The surface this nanobody covered was a patchwork of loops and helix on the bacterial small ribosomal subunit protein bS18, with charged side chains lying beside hydrophobic ones and stretches of accessible backbone. Every structure and outcome here was computed rather than measured, with each effect judged from a predicted interface.

The target sequence: MTTSTTPPSTSAAPQKSRNQARRRLQDYFLQNKGVEIDFKNTELMRRFISPEGKILPGRRTGLSSKNQRKVTKAVKRARAIGLLPFTNHDA

The starting nanobody: QVQLQESGGGLVQAGGSLRLSCAASGRISSFNSIGWYRQAPGKERELVATIIKNGKTFYADSVRGRFTIARDNAKNTVYLQMNSLNPEDTAVYYCNANGWDRGRRRYYDYWGQGTQVTVSS

The predicted pose of the binder on its target:
Amino acid sequence: MTTSTTPPSTSAAPQKSRNQARRRLQDYFLQNKGVEIDFKNTELMRRFISPEGKILPGRRTGLSSKNQRKVTKAVKRARAIGLLPFTNHDA
Amino acid sequence: QVQLQESGGGLVQAGGSLRLSCAASGRISSFNSIGWYRQAPGKERELVATIIKNGKTFYADSVRGRFTIARDNAKNTVYLQMNSLNPEDTAVYYCNANGWDRGRRRYYDYWGQGTQVTVSS
């Protein structure tokens, strides 16, 4: 099956299926498919950072594991080159 | 609070040029970055160009080579020179400044009200 990842949910317990559905509803990049994870777009990266400067964990962001890793890498790159303030909160 | 005021938008023919200005009420040298985003109808707001505290500039791929961002600290103003405009550049252009408030230990963003740029074919 060439599309086995959709629409079938996993055979997981109802709690896992509900969490996956909630994540897809909340994953910004699934809801906005034309938007790329780009370290230069700091307004976008700021959506995944707390007001106190901490990169939000995946449970708080609602992102897939893949998108969470990409966002985390992009935020850290933006800080390293000076596009975002360097705050030490993630060190 | 810092206020950002854009100006210089308008209607221009394809191939033409416009220069946008963003005047800040606070010192722009204190921001981590200041620059421009744009939003076309039905699209998400996207980065256009930004300049960071040390003067380095960053551009969206779609505008690289056509747009130039510049900062004048004495006038507390950032400029966006837009050359070789095409209809796809039609959008509301917003000035944005961001930084870190050490006293409150919080990120901040300030946004202008936007200025319309319309490029006719």

Numbering runs sequentially along each chain, not by an antibody scheme. At the start, the binding loops CDR1 and CDR2 lay against the target's hydrophobic stretch from Ile81 to Pro85. CDR3 reached target Arg46, Pro51, Glu52 and Pro85, while the framework covered target Lys40 to Glu43.

The first trial changed isoleucine 52 to threonine in CDR2 and aspartate 109 to phenylalanine in CDR3, and predicted binding improved. Binder Asp109 had formed a salt bridge with target Arg46, whereas the new ring rested against target Thr42, Arg46 and Leu84. Binder Thr52 only grazed the target, where isoleucine had leaned on its Gly82 and Leu83, and the pose shifted. Burying a ring may have been worth more than the charge pair, but neither substitution was tested alone here. Both entered the current lead.

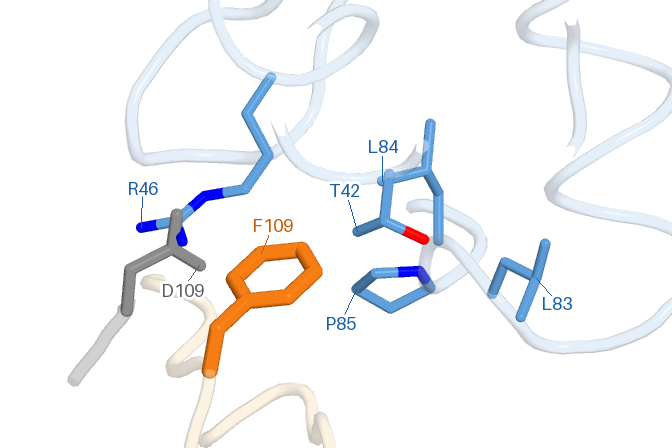
Aspartate 109 to phenylalanine, with the old side chain in gray, the new one in orange, and target residues including Thr42, Arg46 and Leu84 in blue. Throughout, dashed lines are the polar contacts of just the one model drawn; only those that persist from model to model count as bonds in the text.

Changing serine 33 to arginine and threonine 52 back to isoleucine gave what was predicted to be a far poorer binder than the current lead. In CDR1, Ser33 had hydrogen bonded to the backbone of target Gly82. Arginine lay against target Gly82 and Leu83 without that bond, and binder Asn32 and Lys56 also lost bonds to the target backbone. With isoleucine meeting the same glycine, the added bulk may have crowded this spot.

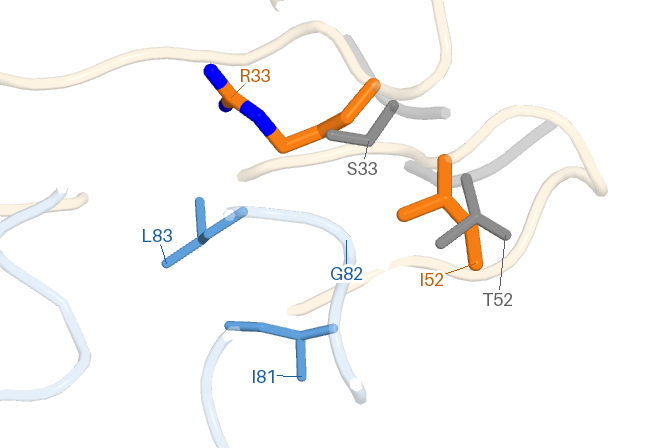
Serine 33 to arginine and threonine 52 to isoleucine, with target Ile81, Gly82 and Leu83.

Against the current lead, tyrosine 107 to leucine was predicted to make a better binder. Both CDR3 residues formed a backbone hydrogen bond with target Pro51 and touched target Glu52, Gly53 and Pro85, while binder Asn98 gained contact with that last proline. A smaller hydrophobic side chain may have fitted between the target's loops more easily, though such similar contacts explain little. Leucine was carried forward.

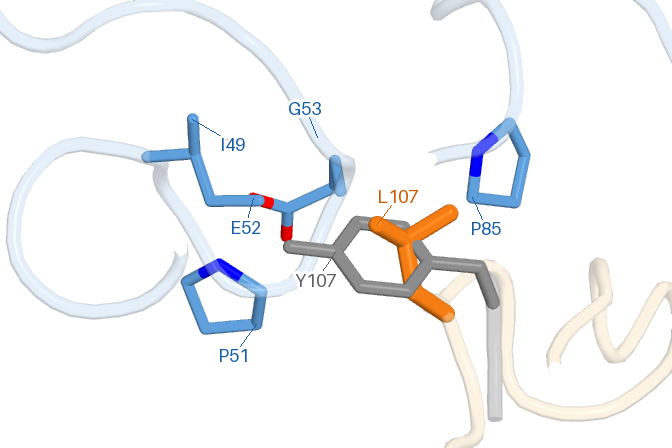
Tyrosine 107 to leucine near target Pro51, Glu52, Gly53 and Pro85, with the old binder laid onto the new pose.

After threonine 52 to leucine and phenylalanine 109 back to aspartate, predicted binding fell sharply. The salt bridge to target Arg46 returned, but the ring's contacts with target Thr42, Leu84 and Pro85 vanished. Leucine settled on target Gly82, and binder Ser33 lost its hold there as the pose moved. Pairing the charges apparently could not cover these losses.

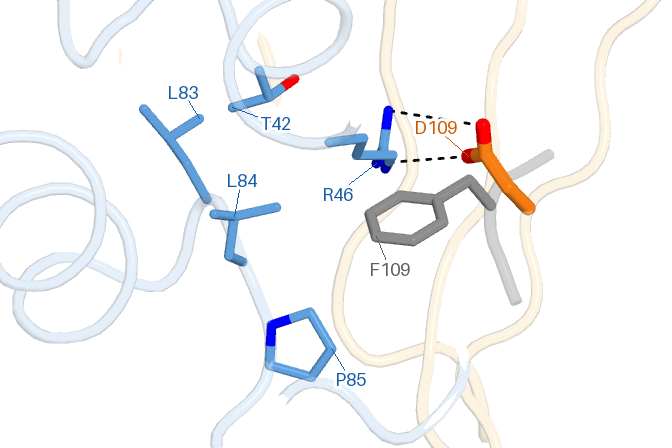
Phenylalanine 109 to aspartate, with target Thr42, Arg46, Leu84 and Pro85.

With asparagine 32 to alanine and arginine 102 to isoleucine, the nanobody was expected to bind less well than the current lead. Binder Asn32 had hydrogen bonded to the backbone of target Gly82, which alanine's methyl group cannot do, and alanine sat against target Leu84 and Pro85 in a shifted pose. Neither residue at binder position 102 made lasting contact, so the lost asparagine seemed the likelier cause.

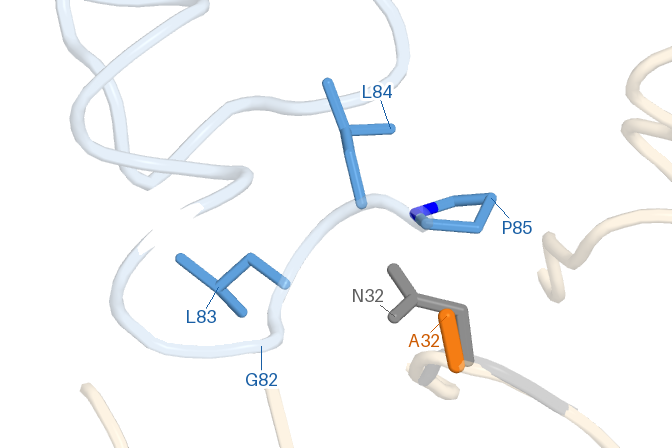
Asparagine 32 to alanine beside target Gly82 to Pro85, with the old binder laid onto the new pose.

Compared with the current lead, arginine 106 to phenylalanine plus phenylalanine 109 to glutamine was predicted to leave a much poorer binder. Polar glutamine only brushed target Thr42, giving up the ring's broad contact. The new phenylalanine scarcely reached target Arg46, whereas the arginine it replaced had rested on target Pro51. The pose shifted, and a ring elsewhere in CDR3 seemed no replacement for the one removed.

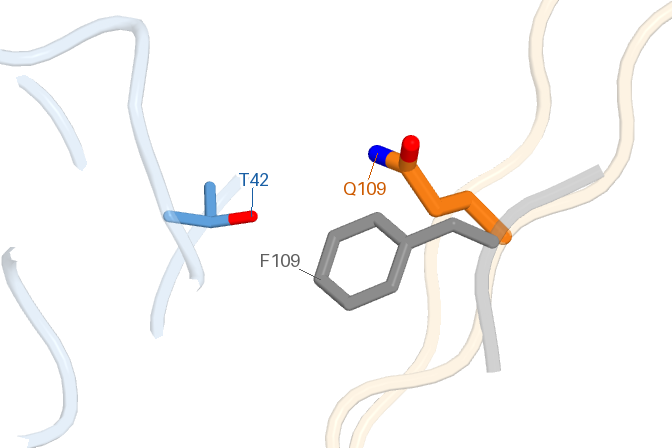
Phenylalanine 109 to glutamine near target Thr42, with the old binder laid onto the new pose.

Modelled binding after threonine 52 to leucine and leucine 107 back to tyrosine was greatly reduced. Tyrosine kept the backbone bond to target Pro51 but lost touch with target Glu52. The new leucine pressed on target Gly82, the pose moved, and binder Lys56 lost its bond to the backbone of target Ala80. Extra bulk at either position could have contributed.

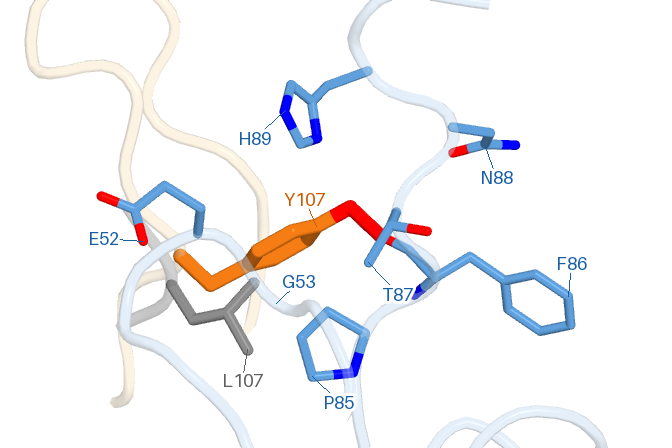
Leucine 107 to tyrosine, with target Glu52, Gly53 and Pro85 to His89.

Tryptophan 100 to tyrosine together with phenylalanine 109 to serine made a poorer binder than the current lead, according to the prediction. Tyrosine kept tryptophan's contact with target Glu52 and added target Pro85, but serine found no stable partner. Emptying the space beside target Thr42, Arg46 and Leu84 probably outweighed anything tyrosine offered.

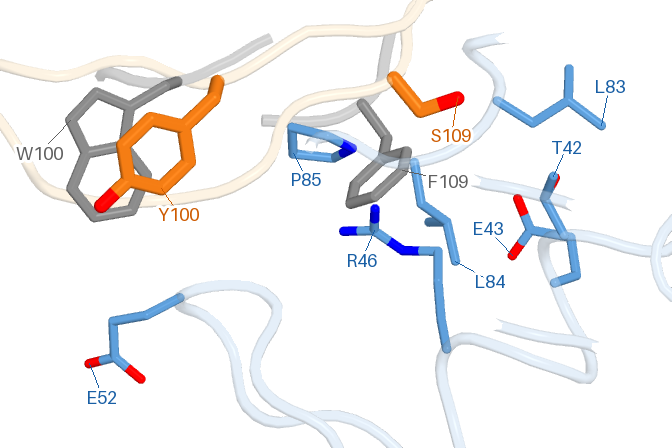
Tryptophan 100 to tyrosine and phenylalanine 109 to serine, with target Thr42, Arg46, Glu52, Leu84 and Pro85.

Against the current lead, threonine 50 to methionine and glycine 99 to alanine were predicted to strengthen binding. Methionine in CDR2 touched target Leu83, as threonine had, while alanine in CDR3 lost glycine's faint contact with target Pro85. In the shifted pose, binder Ser33 moved its hydrogen bond from the backbone of target Gly82 to that of Leu83, and binder Tyr37 bonded to target Asn41. Methionine may have suited its greasy neighbor better, or alanine may have stiffened the loop. Both joined the current lead.

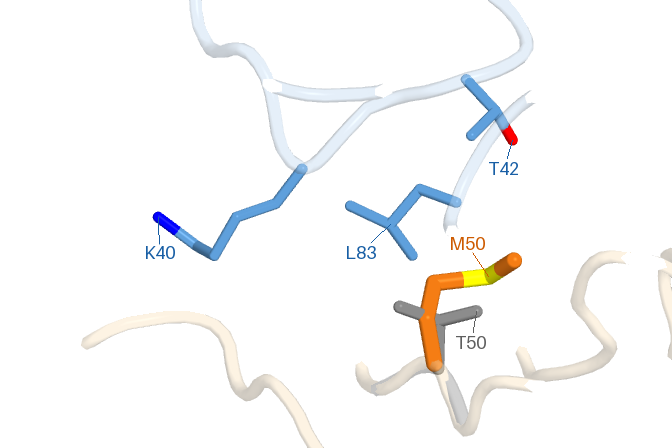
Threonine 50 to methionine near target Lys40, Thr42 and Leu83, with the old binder laid onto the new pose.

Following serine 33 to glycine and phenylalanine 109 to proline, computed binding dropped steeply. Glycine bonded through its backbone to target Gly82, replacing serine's bond to target Leu83, but proline kept none of the ring's contacts. The pose changed, costing binder Tyr37 hydrogen bonds and bringing binder Arg106 near target Arg46, where the like charges may have repelled.

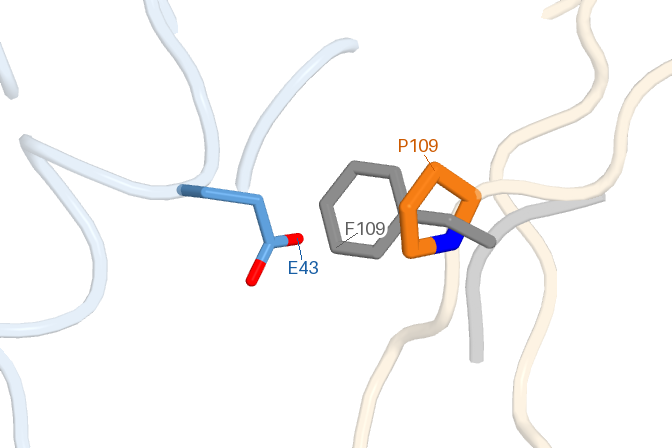
Phenylalanine 109 to proline near target Glu43, with the old binder laid onto the new pose.

Changing tryptophan 100 to leucine and phenylalanine 109 to leucine gave a design expected to bind far less well. Tryptophan had covered target Glu52, Pro85 and Thr87, and phenylalanine target Thr42, Arg46 and Leu84. The variant could not be placed reliably, so its contacts are unknown. Hydrophobicity without broad, flat rings may have been insufficient at one or both sites.

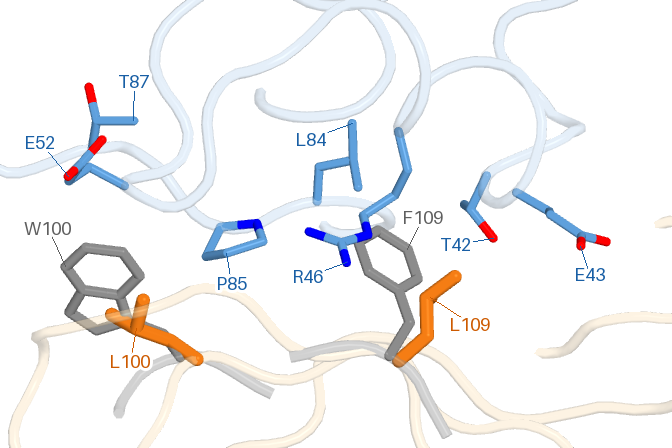
Tryptophan 100 to leucine and phenylalanine 109 to leucine, with target Thr42, Arg46, Glu52, Leu84, Pro85 and Thr87.

Relative to the current lead, threonine 52 to aspartate with phenylalanine 58 to tyrosine was predicted to weaken binding. Threonine now lay against target Gly82 and Leu83, but aspartate only skimmed the glycine. Tyrosine, also in CDR2, kept target Phe39, Lys40 and Ile81 and lost Leu83 as the pose shifted. Both substitutions added polarity beside a hydrophobic patch, a plausible mismatch.

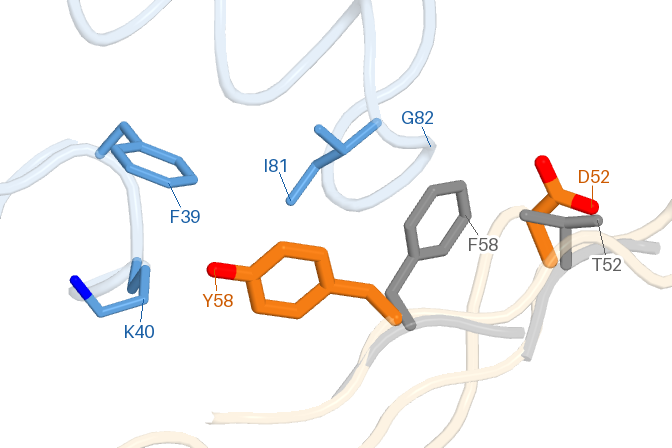
Phenylalanine 58 to tyrosine and threonine 52 to aspartate near target Phe39, Lys40, Ile81 and Gly82, with the old binder laid onto the new pose.

Predicted binding after serine 33 to threonine and arginine 105 to glutamate was much weaker. Threonine still touched target Leu83 but lost serine's bond to its backbone, and binder Met50 lost contact with that leucine. In CDR3, glutamate only grazed target Glu52, as arginine had, but now carried the same charge. Either the extra methyl group or repulsion could have been responsible.

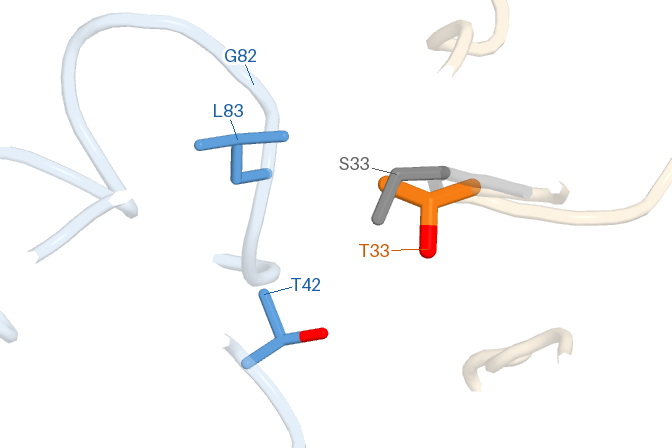
Serine 33 to threonine, with target Thr42, Gly82 and Leu83.

On its own, phenylalanine 109 to serine was modelled as a far poorer binder than the current lead. Serine touched target Arg46 and hydrogen bonded to target Glu43, but no longer reached target Thr42 or Leu84, and binder Asn96 lost its own bond to that glutamate. This isolated the position's importance and suggested that a small polar group could not replace the surface the ring buried.

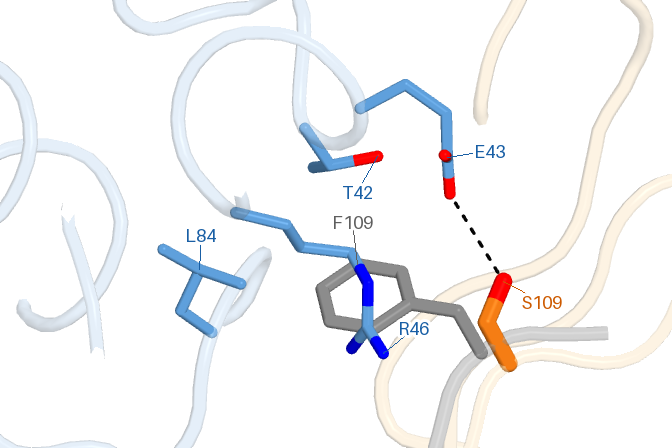
Phenylalanine 109 to serine, with target Thr42, Glu43, Arg46 and Leu84.

Against the current lead, serine 33 to alanine and threonine 52 to isoleucine were predicted to leave a poorer binder. Alanine stayed against target Leu83 but had no hydroxyl to bond with its backbone, while isoleucine touched target Gly82 and Leu83 just as threonine had. Binder Asn32 gained bonds to that stretch of backbone, apparently without making up the difference.

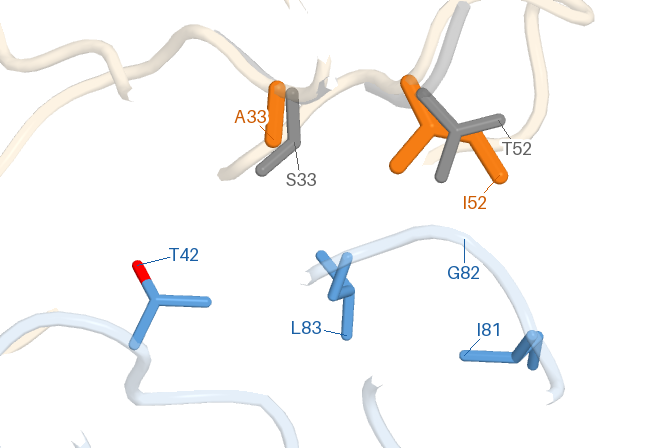
Threonine 52 to isoleucine and serine 33 to alanine, with target Thr42, Ile81, Gly82 and Leu83.

After serine 33 to isoleucine and asparagine 98 to serine, expected binding declined severely. Both original residues, one in CDR1 and one in CDR3, had hydrogen bonded to the backbone of target Leu83. Isoleucine's side chain cannot do so and the shorter serine may not have reached, but no dependable pose emerged to check this.

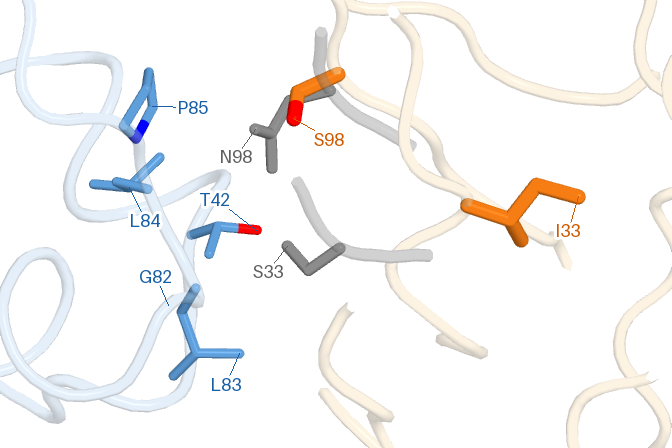
Serine 33 to isoleucine and asparagine 98 to serine near target Gly82 to Pro85, with the variant laid onto the earlier design's pose.

With tyrosine 59 to arginine and leucine 107 to alanine, the nanobody was predicted to trail the current lead. Alanine preserved the backbone bond to target Pro51 but lost leucine's contact with target Pro85. At CDR2 position 59, old and new residues alike merely brushed target Lys40, making the lost hydrophobic contact the more plausible cause.

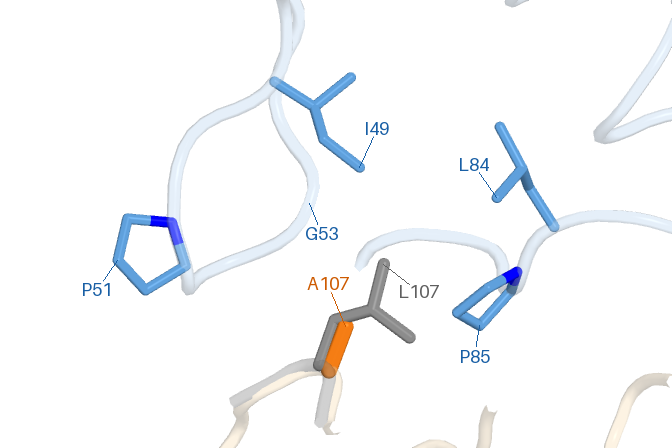
Leucine 107 to alanine, with target Ile49, Pro51, Gly53, Leu84 and Pro85.

Compared with the current lead, tyrosine 59 to isoleucine was predicted to leave binding about unchanged. Tyrosine had hardly reached target Lys40 and isoleucine made no persistent contact, suggesting that this position lay at the edge of the interface. The substitution was not kept.

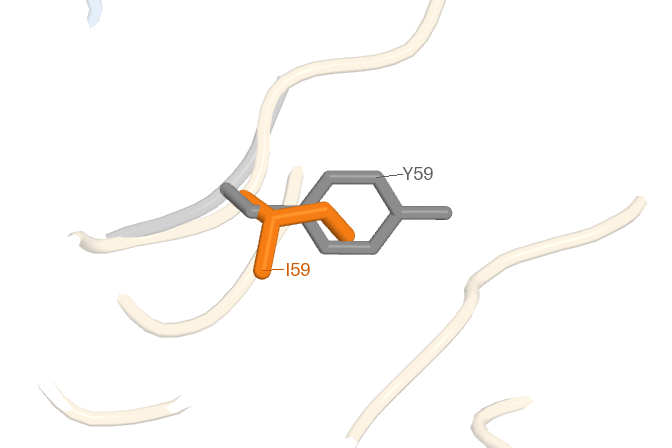
Tyrosine 59 to isoleucine, with no target residue close enough to be drawn.

The best design overall came from the ninth trial and carried threonine 50 to methionine, isoleucine 52 to threonine, glycine 99 to alanine, tyrosine 107 to leucine and aspartate 109 to phenylalanine. It was predicted to bind far better than the starting nanobody, with a confidently modelled interface.

Its sequence: QVQLQESGGGLVQAGGSLRLSCAASGRISSFNSIGWYRQAPGKERELVAMITKNGKTFYADSVRGRFTIARDNAKNTVYLQMNSLNPEDTAVYYCNANAWDRGRRRLYFYWGQGTQVTVSS

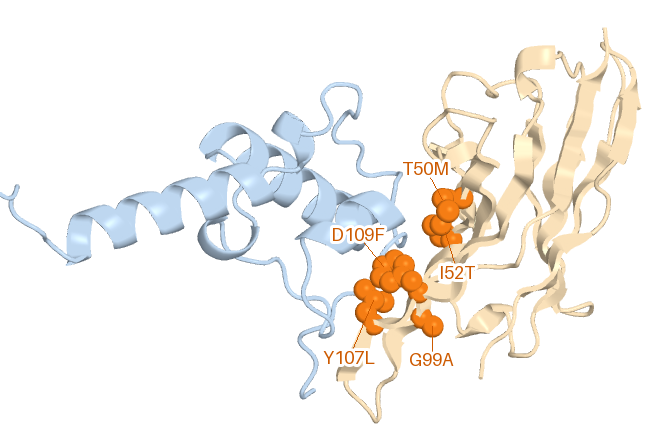
The whole final complex, with the target in pale blue, the binder in pale orange and the side chains that differ from the start as orange spheres.

On this target, the predictions favored phenylalanine at binder position 109, spread across target Thr42, Arg46 and Leu84, and leucine at 107, resting on target Pro85 while its backbone bonded to target Pro51. Single substitutions supported both choices. Every design that gave up the ring at 109 fared worse, even one that restored a salt bridge.

Around target Gly82 and Leu83, the evidence came from paired substitutions and was less direct. There the predictions favored small hydroxyl-bearing side chains, binder Ser33 and Thr52, beside the hydrophobic Met50 and Phe58, with Ser33 and Asn98 bonding to the target backbone. The favored binder also kept Asn32 and Trp100 against target Pro85. Its Tyr37, Leu47, Asn96 and Trp111 covered target Lys40 to Glu43, though these were never varied. The changes to avoid, by these predictions, were extra bulk or charge at binder positions 33 and 52, loss of the hydrogen bonds to the target backbone, and small or polar replacements for the well-fitted hydrophobic side chains of CDR3.